# A nanobody against the transposon-encoded protein TnpV

The surface that the nanobody covered on TnpV, a transposon-encoded protein from Selenomonas, was largely helical. It combined a patch of aromatic and aliphatic side chains with several positively charged lysines and arginines.

Target sequence: MPTGTEHGYWRSICKKYMQEQRADDWRYLLKIGRTDTFLNVVDQKFYEKEYSVPMEEYGVTEELKAKDPMAWIQCYNQVRAQIKERCSRTWKIFAQAMLIYSKRQESKLS

Starting nanobody: DVQLQASGGGSVQAGGSLRLSCVASQNISNMVSSGWYRQVPGSQRERVALIVDKFIYYAGSVEGRFTISRDNAKNSIYLQMNNLKPEDSAVYYCRADDDGTYWGQGTQVTVSS

Modelled complex:
């Protein structure tokens, strides 16, 4: 069975990160009522980043699927794991940049 | 690894304009963030402008005067700097983030009064 990342995965790990390692920033987002918006932006960005990868460039092709369905599943799962590992190295950078943006926009309302 | 080449610095009188360019060795449309920082000797590198997905950040000191843009076809990030002030004098560095953080070599901007 091909495996993949569910909607909400990046939201969940981002929420944990914010609560455990960025508690002051998390408390700020709570104060201004923006926690769901922030988490959903991170989740949507990284879900789209994972699932926009052109799988055929990595050998996950209709030709392979027709020839050897088990090899196709194995290749698909391997490529998905690689993509997820790459995203795992970058989502914090994105989240931190989004915090910078969010704080700047809020400061303009005062 | 992504390599970034910054250019466009120089000397200009107050009120003048400069356009900085940063050319990337790889497709920049996949970067999670990119932007410009600046540093005056003896100080920490300060954030000037960022592109984060579809969102754009500017430091308050440059907002309204500087414009960041991206040209994916040319793998380039630009900083248009208008109405320059002596306080804008610094070495400007481009930065891009993907599976790591990559910096350009810097380009000097000097604004005389």

Residues are numbered consecutively along each chain, without an antibody numbering scheme. The target's nonpolar patch included Ile93, Phe94, Ala97, Met98, Ile100 and Tyr101, and its basic residues included Lys45, Lys49, Arg86, Arg89, Arg104 and Lys108. The starting binder met this surface with all three of its variable loops (CDR1, CDR2 and CDR3) and part of its framework.

Nothing was measured at the bench: the structures were predicted, and each effect was judged from the computed interface. Every round tested one mutation on the running best, which was replaced only when a variant scored above it.

Round 1. D53L, in CDR2, scored far below the starting design. The binder's Asp53 had formed a salt bridge with the target's Lys45 while resting against Phe94. Leucine has a similar branched shape but no charge, and the variant could not be placed reliably on the target. Loss of the ion pair was a likely cause.

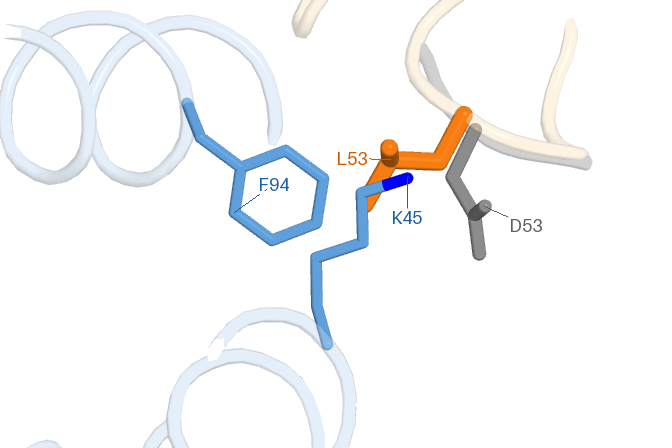
D53L laid onto the earlier design's pose, with the old side chain in gray, the new one in orange and the target's Lys45 and Phe94 in blue. Each close-up shows one of several predicted models, with close polar atoms joined by dashes; some don't hold up in repeat predictions, and the text doesn't count them.

Round 2. D53E brought a large predicted loss. Glutamate kept the negative charge that had paired with the target's Lys45, yet no convincing complex emerged. Charge alone was apparently insufficient, and the extra methylene group may have put the carboxylate in a less suitable position.

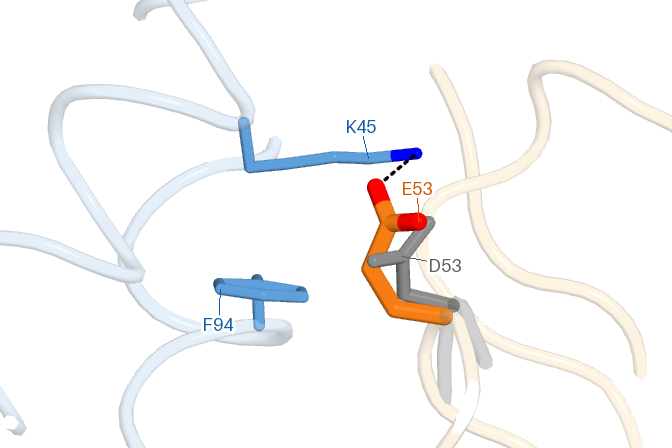
D53E beside the target's Lys45 and Phe94.

Round 3. With Y58L, in CDR2, predicted affinity rose. Tyrosine and leucine both made a backbone hydrogen bond to the target's Arg104, a kind of contact that can survive a change of side chain. The contacts therefore did not explain the gain. Leu58 was carried forward in the new running best.

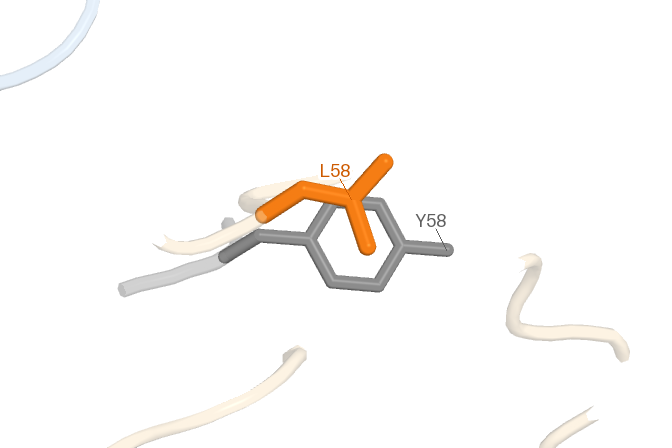
Y58L, with no target residue near enough to be drawn.

Round 4. D98Q, in CDR3, was predicted to be very harmful. In the running best, Asp98 formed a salt bridge with the target's Lys49. Glutamine can make hydrogen bonds but cannot supply the opposing charge, which may be why the variant had no dependable binding arrangement.

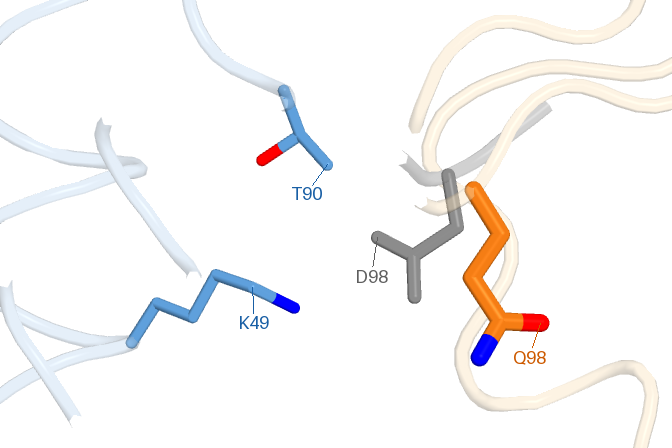
D98Q with the target's Lys49 and Thr90.

Round 5. Predicted affinity fell sharply with F55P, in CDR2. The binder's Phe55 had lain against Met98 and Tyr101 of the target, and with proline the placement of the nanobody became uncertain. Proline removes the aromatic surface and also restricts the backbone, so either lost packing or a distorted loop could have been responsible.

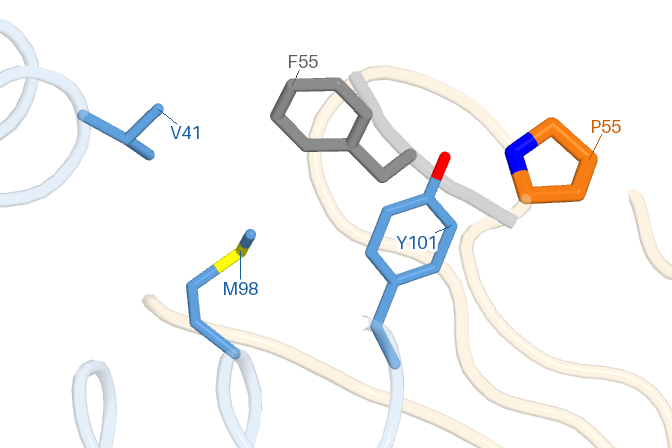
F55P laid onto the earlier design's pose, near the target's Val41, Met98 and Tyr101.

Round 6. V52F, in CDR2, scored above the running best. Valine had contacted the target's Phe94, Ala97 and Met98; phenylalanine kept all three and also reached Tyr101. Nearby, the binder's Phe55 gained a contact with the target's Val41. The larger ring probably covered the nonpolar helix face more completely. The running best became Y58L+V52F.

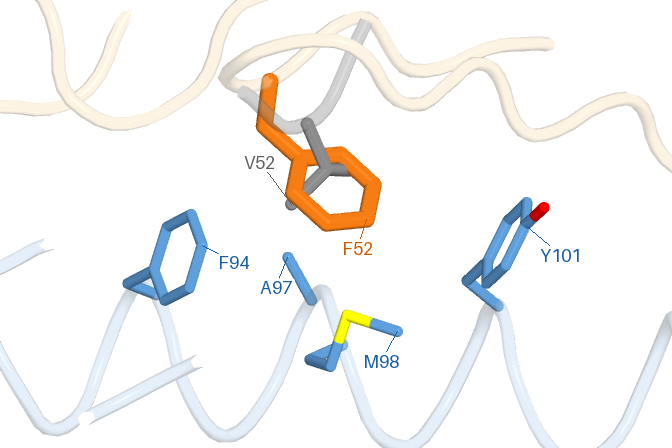
V52F among the target's Phe94, Ala97, Met98 and Tyr101.

Round 7. T101V, in CDR3, gave a predicted loss. The binder's Thr101 had no consistent contact with TnpV, and valine only grazed the target's Ile93. Exchanging a hydroxyl for a methyl group thus added little packing, and the contacts left the decline unexplained.

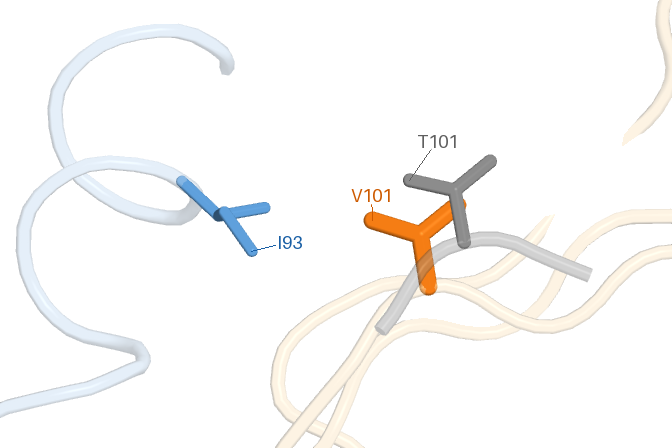
The binder's T101V with the target's Ile93.

Round 8. D53Q scored far below the running best. A neutral amide replaced the carboxylate that had paired with the target's Lys45, and no well-defined complex was obtained. Together with the leucine result, this suggested that neither a similar shape nor polarity could stand in for the charge.

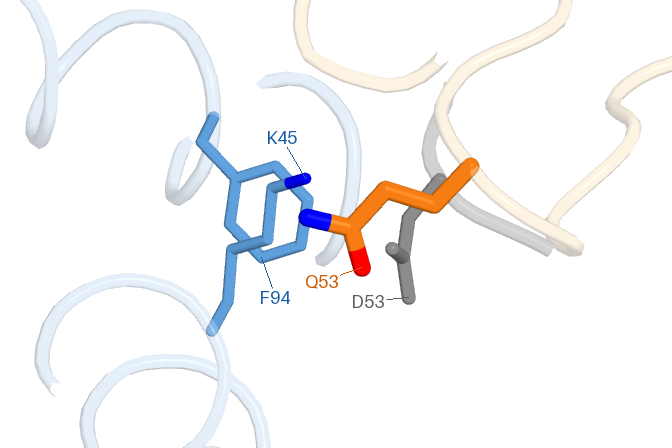
D53Q laid onto the earlier design's pose, beside the target's Lys45 and Phe94.

Round 9. V32E, in CDR1, caused a steep fall in predicted affinity. Val32 had begun against the target's Phe46, Lys49 and Phe94, but in the running best it sat against Thr90, Ile93 and Phe94. The glutamate variant could not be positioned with confidence, plausibly because a carboxylate is costly to strip of water in such largely nonpolar surroundings.

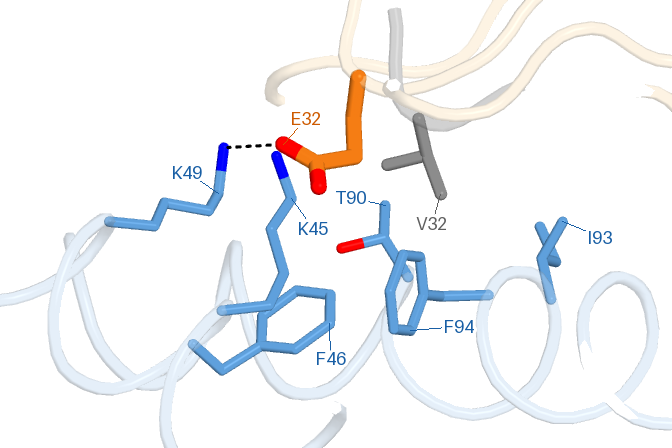
V32E with the target's Lys45, Phe46, Lys49, Thr90, Ile93 and Phe94.

Round 10. V32S was predicted to be very harmful. Serine is small and polar, offering less surface than valine to the target's Thr90, Ile93 and Phe94, and the modelled complex was unreliable. Since serine is uncharged, the simplest reading of both mutations at this position was that valine's hydrophobic packing mattered.

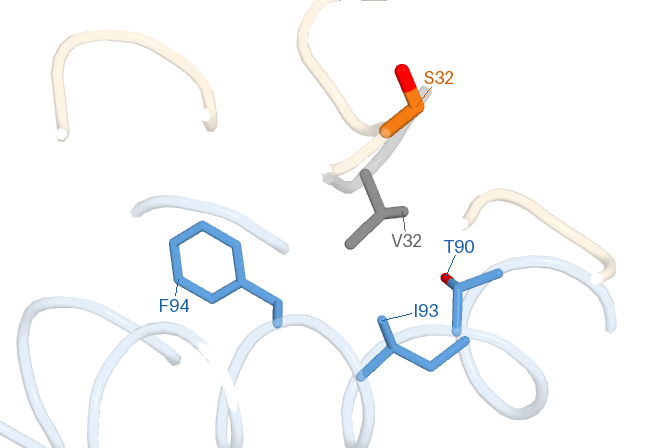
V32S laid onto the earlier design's pose, near the target's Thr90, Ile93 and Phe94.

Round 11. L58D scored below the running best. Aspartate kept the backbone hydrogen bond to the target's Arg104 and added salt bridges to Arg104 and Lys108, while the binder's Asp98 gained a backbone hydrogen bond to Thr90. However, the binder's framework residue Glu63 lost its own bridges to Arg104 and Lys108, and Asp53 lost its bridge to the target's Lys45. The new acid seemed to compete for partners that were already engaged, so its ion pairs came at the expense of existing ones.

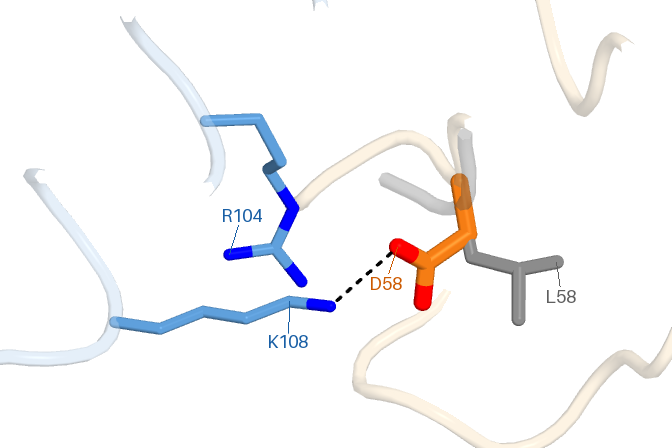
L58D with the target's Arg104 and Lys108.

Round 12. A large predicted loss followed S33R, in CDR1. Serine had made only glancing contact with the target's Ala97, and the arginine variant found no trustworthy placement. A long, charged side chain probably fitted poorly so close to the nonpolar patch. A position that makes little contact may still have little room to spare.

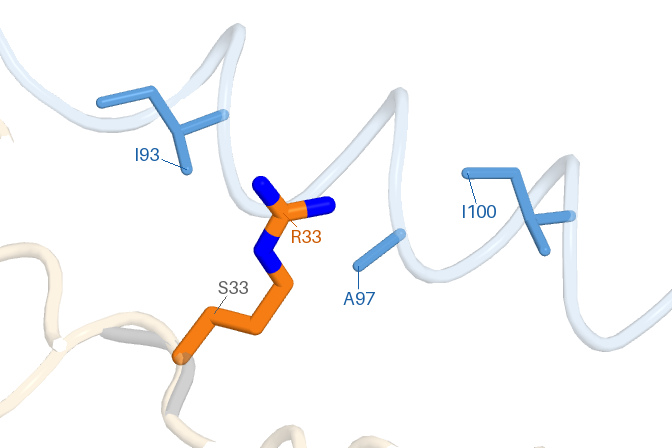
S33R laid onto the earlier design's pose, near the target's Ile93, Ala97 and Ile100.

Round 13. With F52E, predicted affinity fell far. The binder's Phe52 had nestled among the target's Phe94, Ala97, Met98 and Tyr101, and with glutamate the binding geometry was unresolved. Although the target carried many positive charges nearby, this spot was hydrophobic and apparently unsuited to an acid.

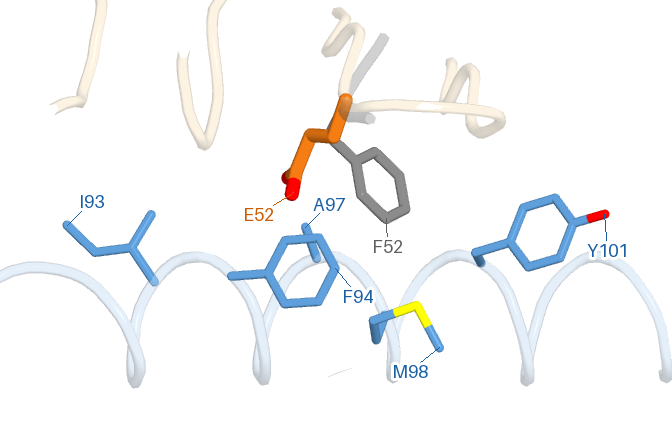
F52E with the target's Ile93, Phe94, Ala97, Met98 and Tyr101.

Round 14. D53E, now made on Y58L+V52F, scored below the running best, a smaller setback than in round 2. Glutamate preserved the salt bridge to the target's Lys45 and the contact with Phe94, but lay close to the like charge of the target's Glu48. The binder's Leu58 lost its backbone hydrogen bond to Arg104, while its Met31 and Asp98 gained such bonds to Lys45 and Thr90, respectively. The shorter aspartate may have reached the lysine with less repulsion, consistent with its advantage in both backgrounds.

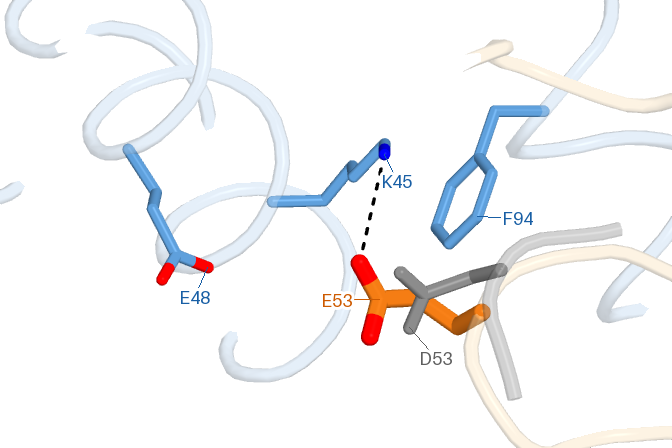
D53E with the target's Lys45, Glu48 and Phe94.

Round 15. D98R was predicted to be harmful. By this stage Asp98 no longer paired with the target's Lys49 and merely brushed Thr90 and Ile93, as did the arginine that replaced it. Direct contacts did not account for the loss. Both replacements at this position removed a negative charge, so longer-range attraction to the basic surface may have contributed.

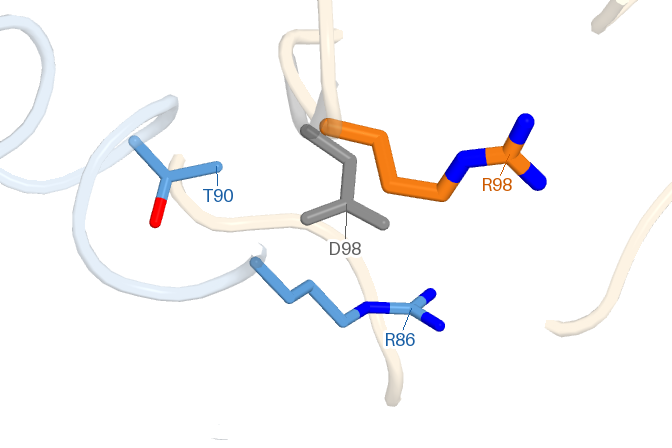
D98R with the target's Arg86 and Thr90.

Round 16. F52L produced a predicted loss. Leucine held on to the target's Ala97 and Met98 but gave up Phe94 and Tyr101. Gains elsewhere did not compensate: the binder's Tyr57 met the target's Tyr101, and its Met31 and Asp98 made backbone hydrogen bonds to Lys45 and Thr90. With valine, leucine and glutamate all scoring below phenylalanine, the site appeared to favor a ring broad enough to reach both aromatic neighbors.

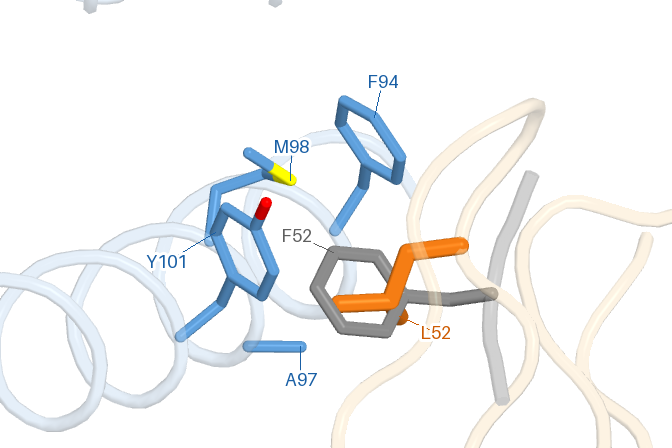
F52L among the target's Phe94, Ala97, Met98 and Tyr101.

Round 17. Y57R, in CDR2, scored far below the running best. Tyrosine had rested against the target's Ile100 and Arg104, and the variant yielded no credible docked structure. An aromatic ring can lie comfortably along an arginine, whereas a second arginine would probably have repelled it and suited the isoleucine less well.

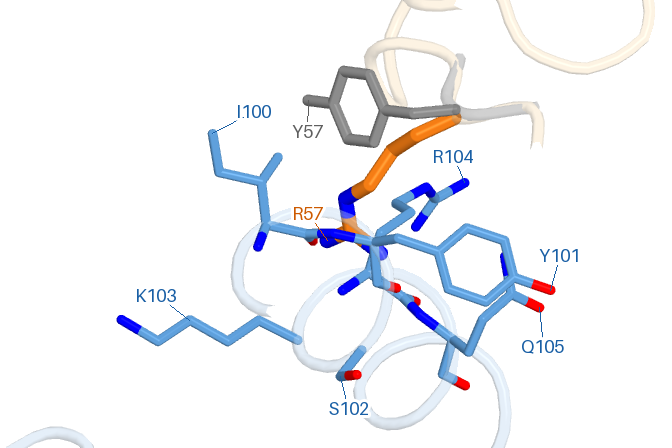
Y57R laid onto the earlier design's pose, with the target's Ile100 through Gln105, including Arg104.

Round 18. D97E, in CDR3, brought a predicted gain and was kept. Both acids lay against the target's Ile93, but the binder's Asp99 now also packed against the target's Arg89. The longer side chain may have let the loop settle more closely on the helix without changing its charge, although the evidence was indirect.

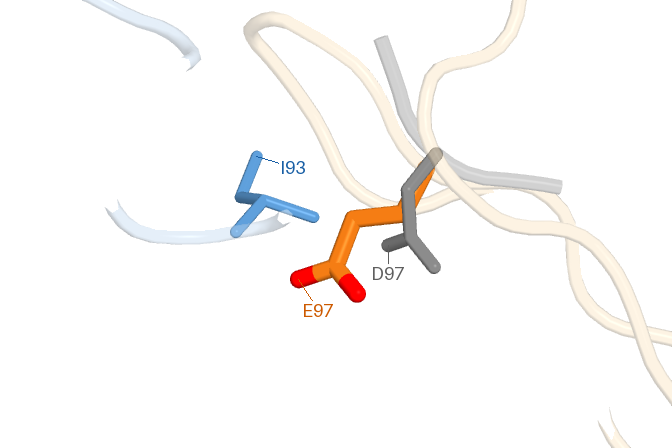
D97E beside the target's Ile93.

The overall best design was V52F+Y58L+D97E. It scored far above the starting nanobody, and its interface was predicted with confidence.

Final nanobody: DVQLQASGGGSVQAGGSLRLSCVASQNISNMVSSGWYRQVPGSQRERVALIFDKFIYLAGSVEGRFTISRDNAKNSIYLQMNNLKPEDSAVYYCRAEDDGTYWGQGTQVTVSS

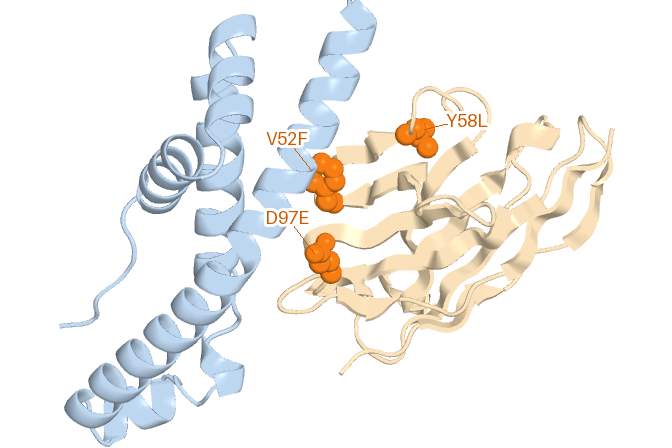
The whole final complex, with the target in pale blue, the binder in pale orange and the side chains that differ from the start as orange spheres.

Against this target, the predictions favored a hydrophobic center supplied mainly by CDR2. The binder's Phe52 spanned the target's Phe94, Ala97, Met98 and Tyr101, with Phe55 against Val41, Met98 and Tyr101, and Tyr57 against Ile100 and Arg104. From CDR1, the nonpolar Val32 covered Thr90, Ile93 and Phe94. The binder's Arg47 and Leu50 also met Ile100 but were never varied.

Around that center, the predictions favored well-placed acids: the binder's Asp53 paired with Lys45, and its untested Glu63 and Asp99 paired with Arg104 and Lys108 and with Arg89, respectively. Side-chain length mattered, with aspartate preferred at binder position 53 and glutamate at 97. Aspartate was the best residue tried at 98, and leucine at 58. The changes to avoid were polar or charged replacements at 32 and 52, proline at 55, valine at 101, arginine at 33, 57 or 98, and an extra acid at 58, where the neighboring positive charges already had partners.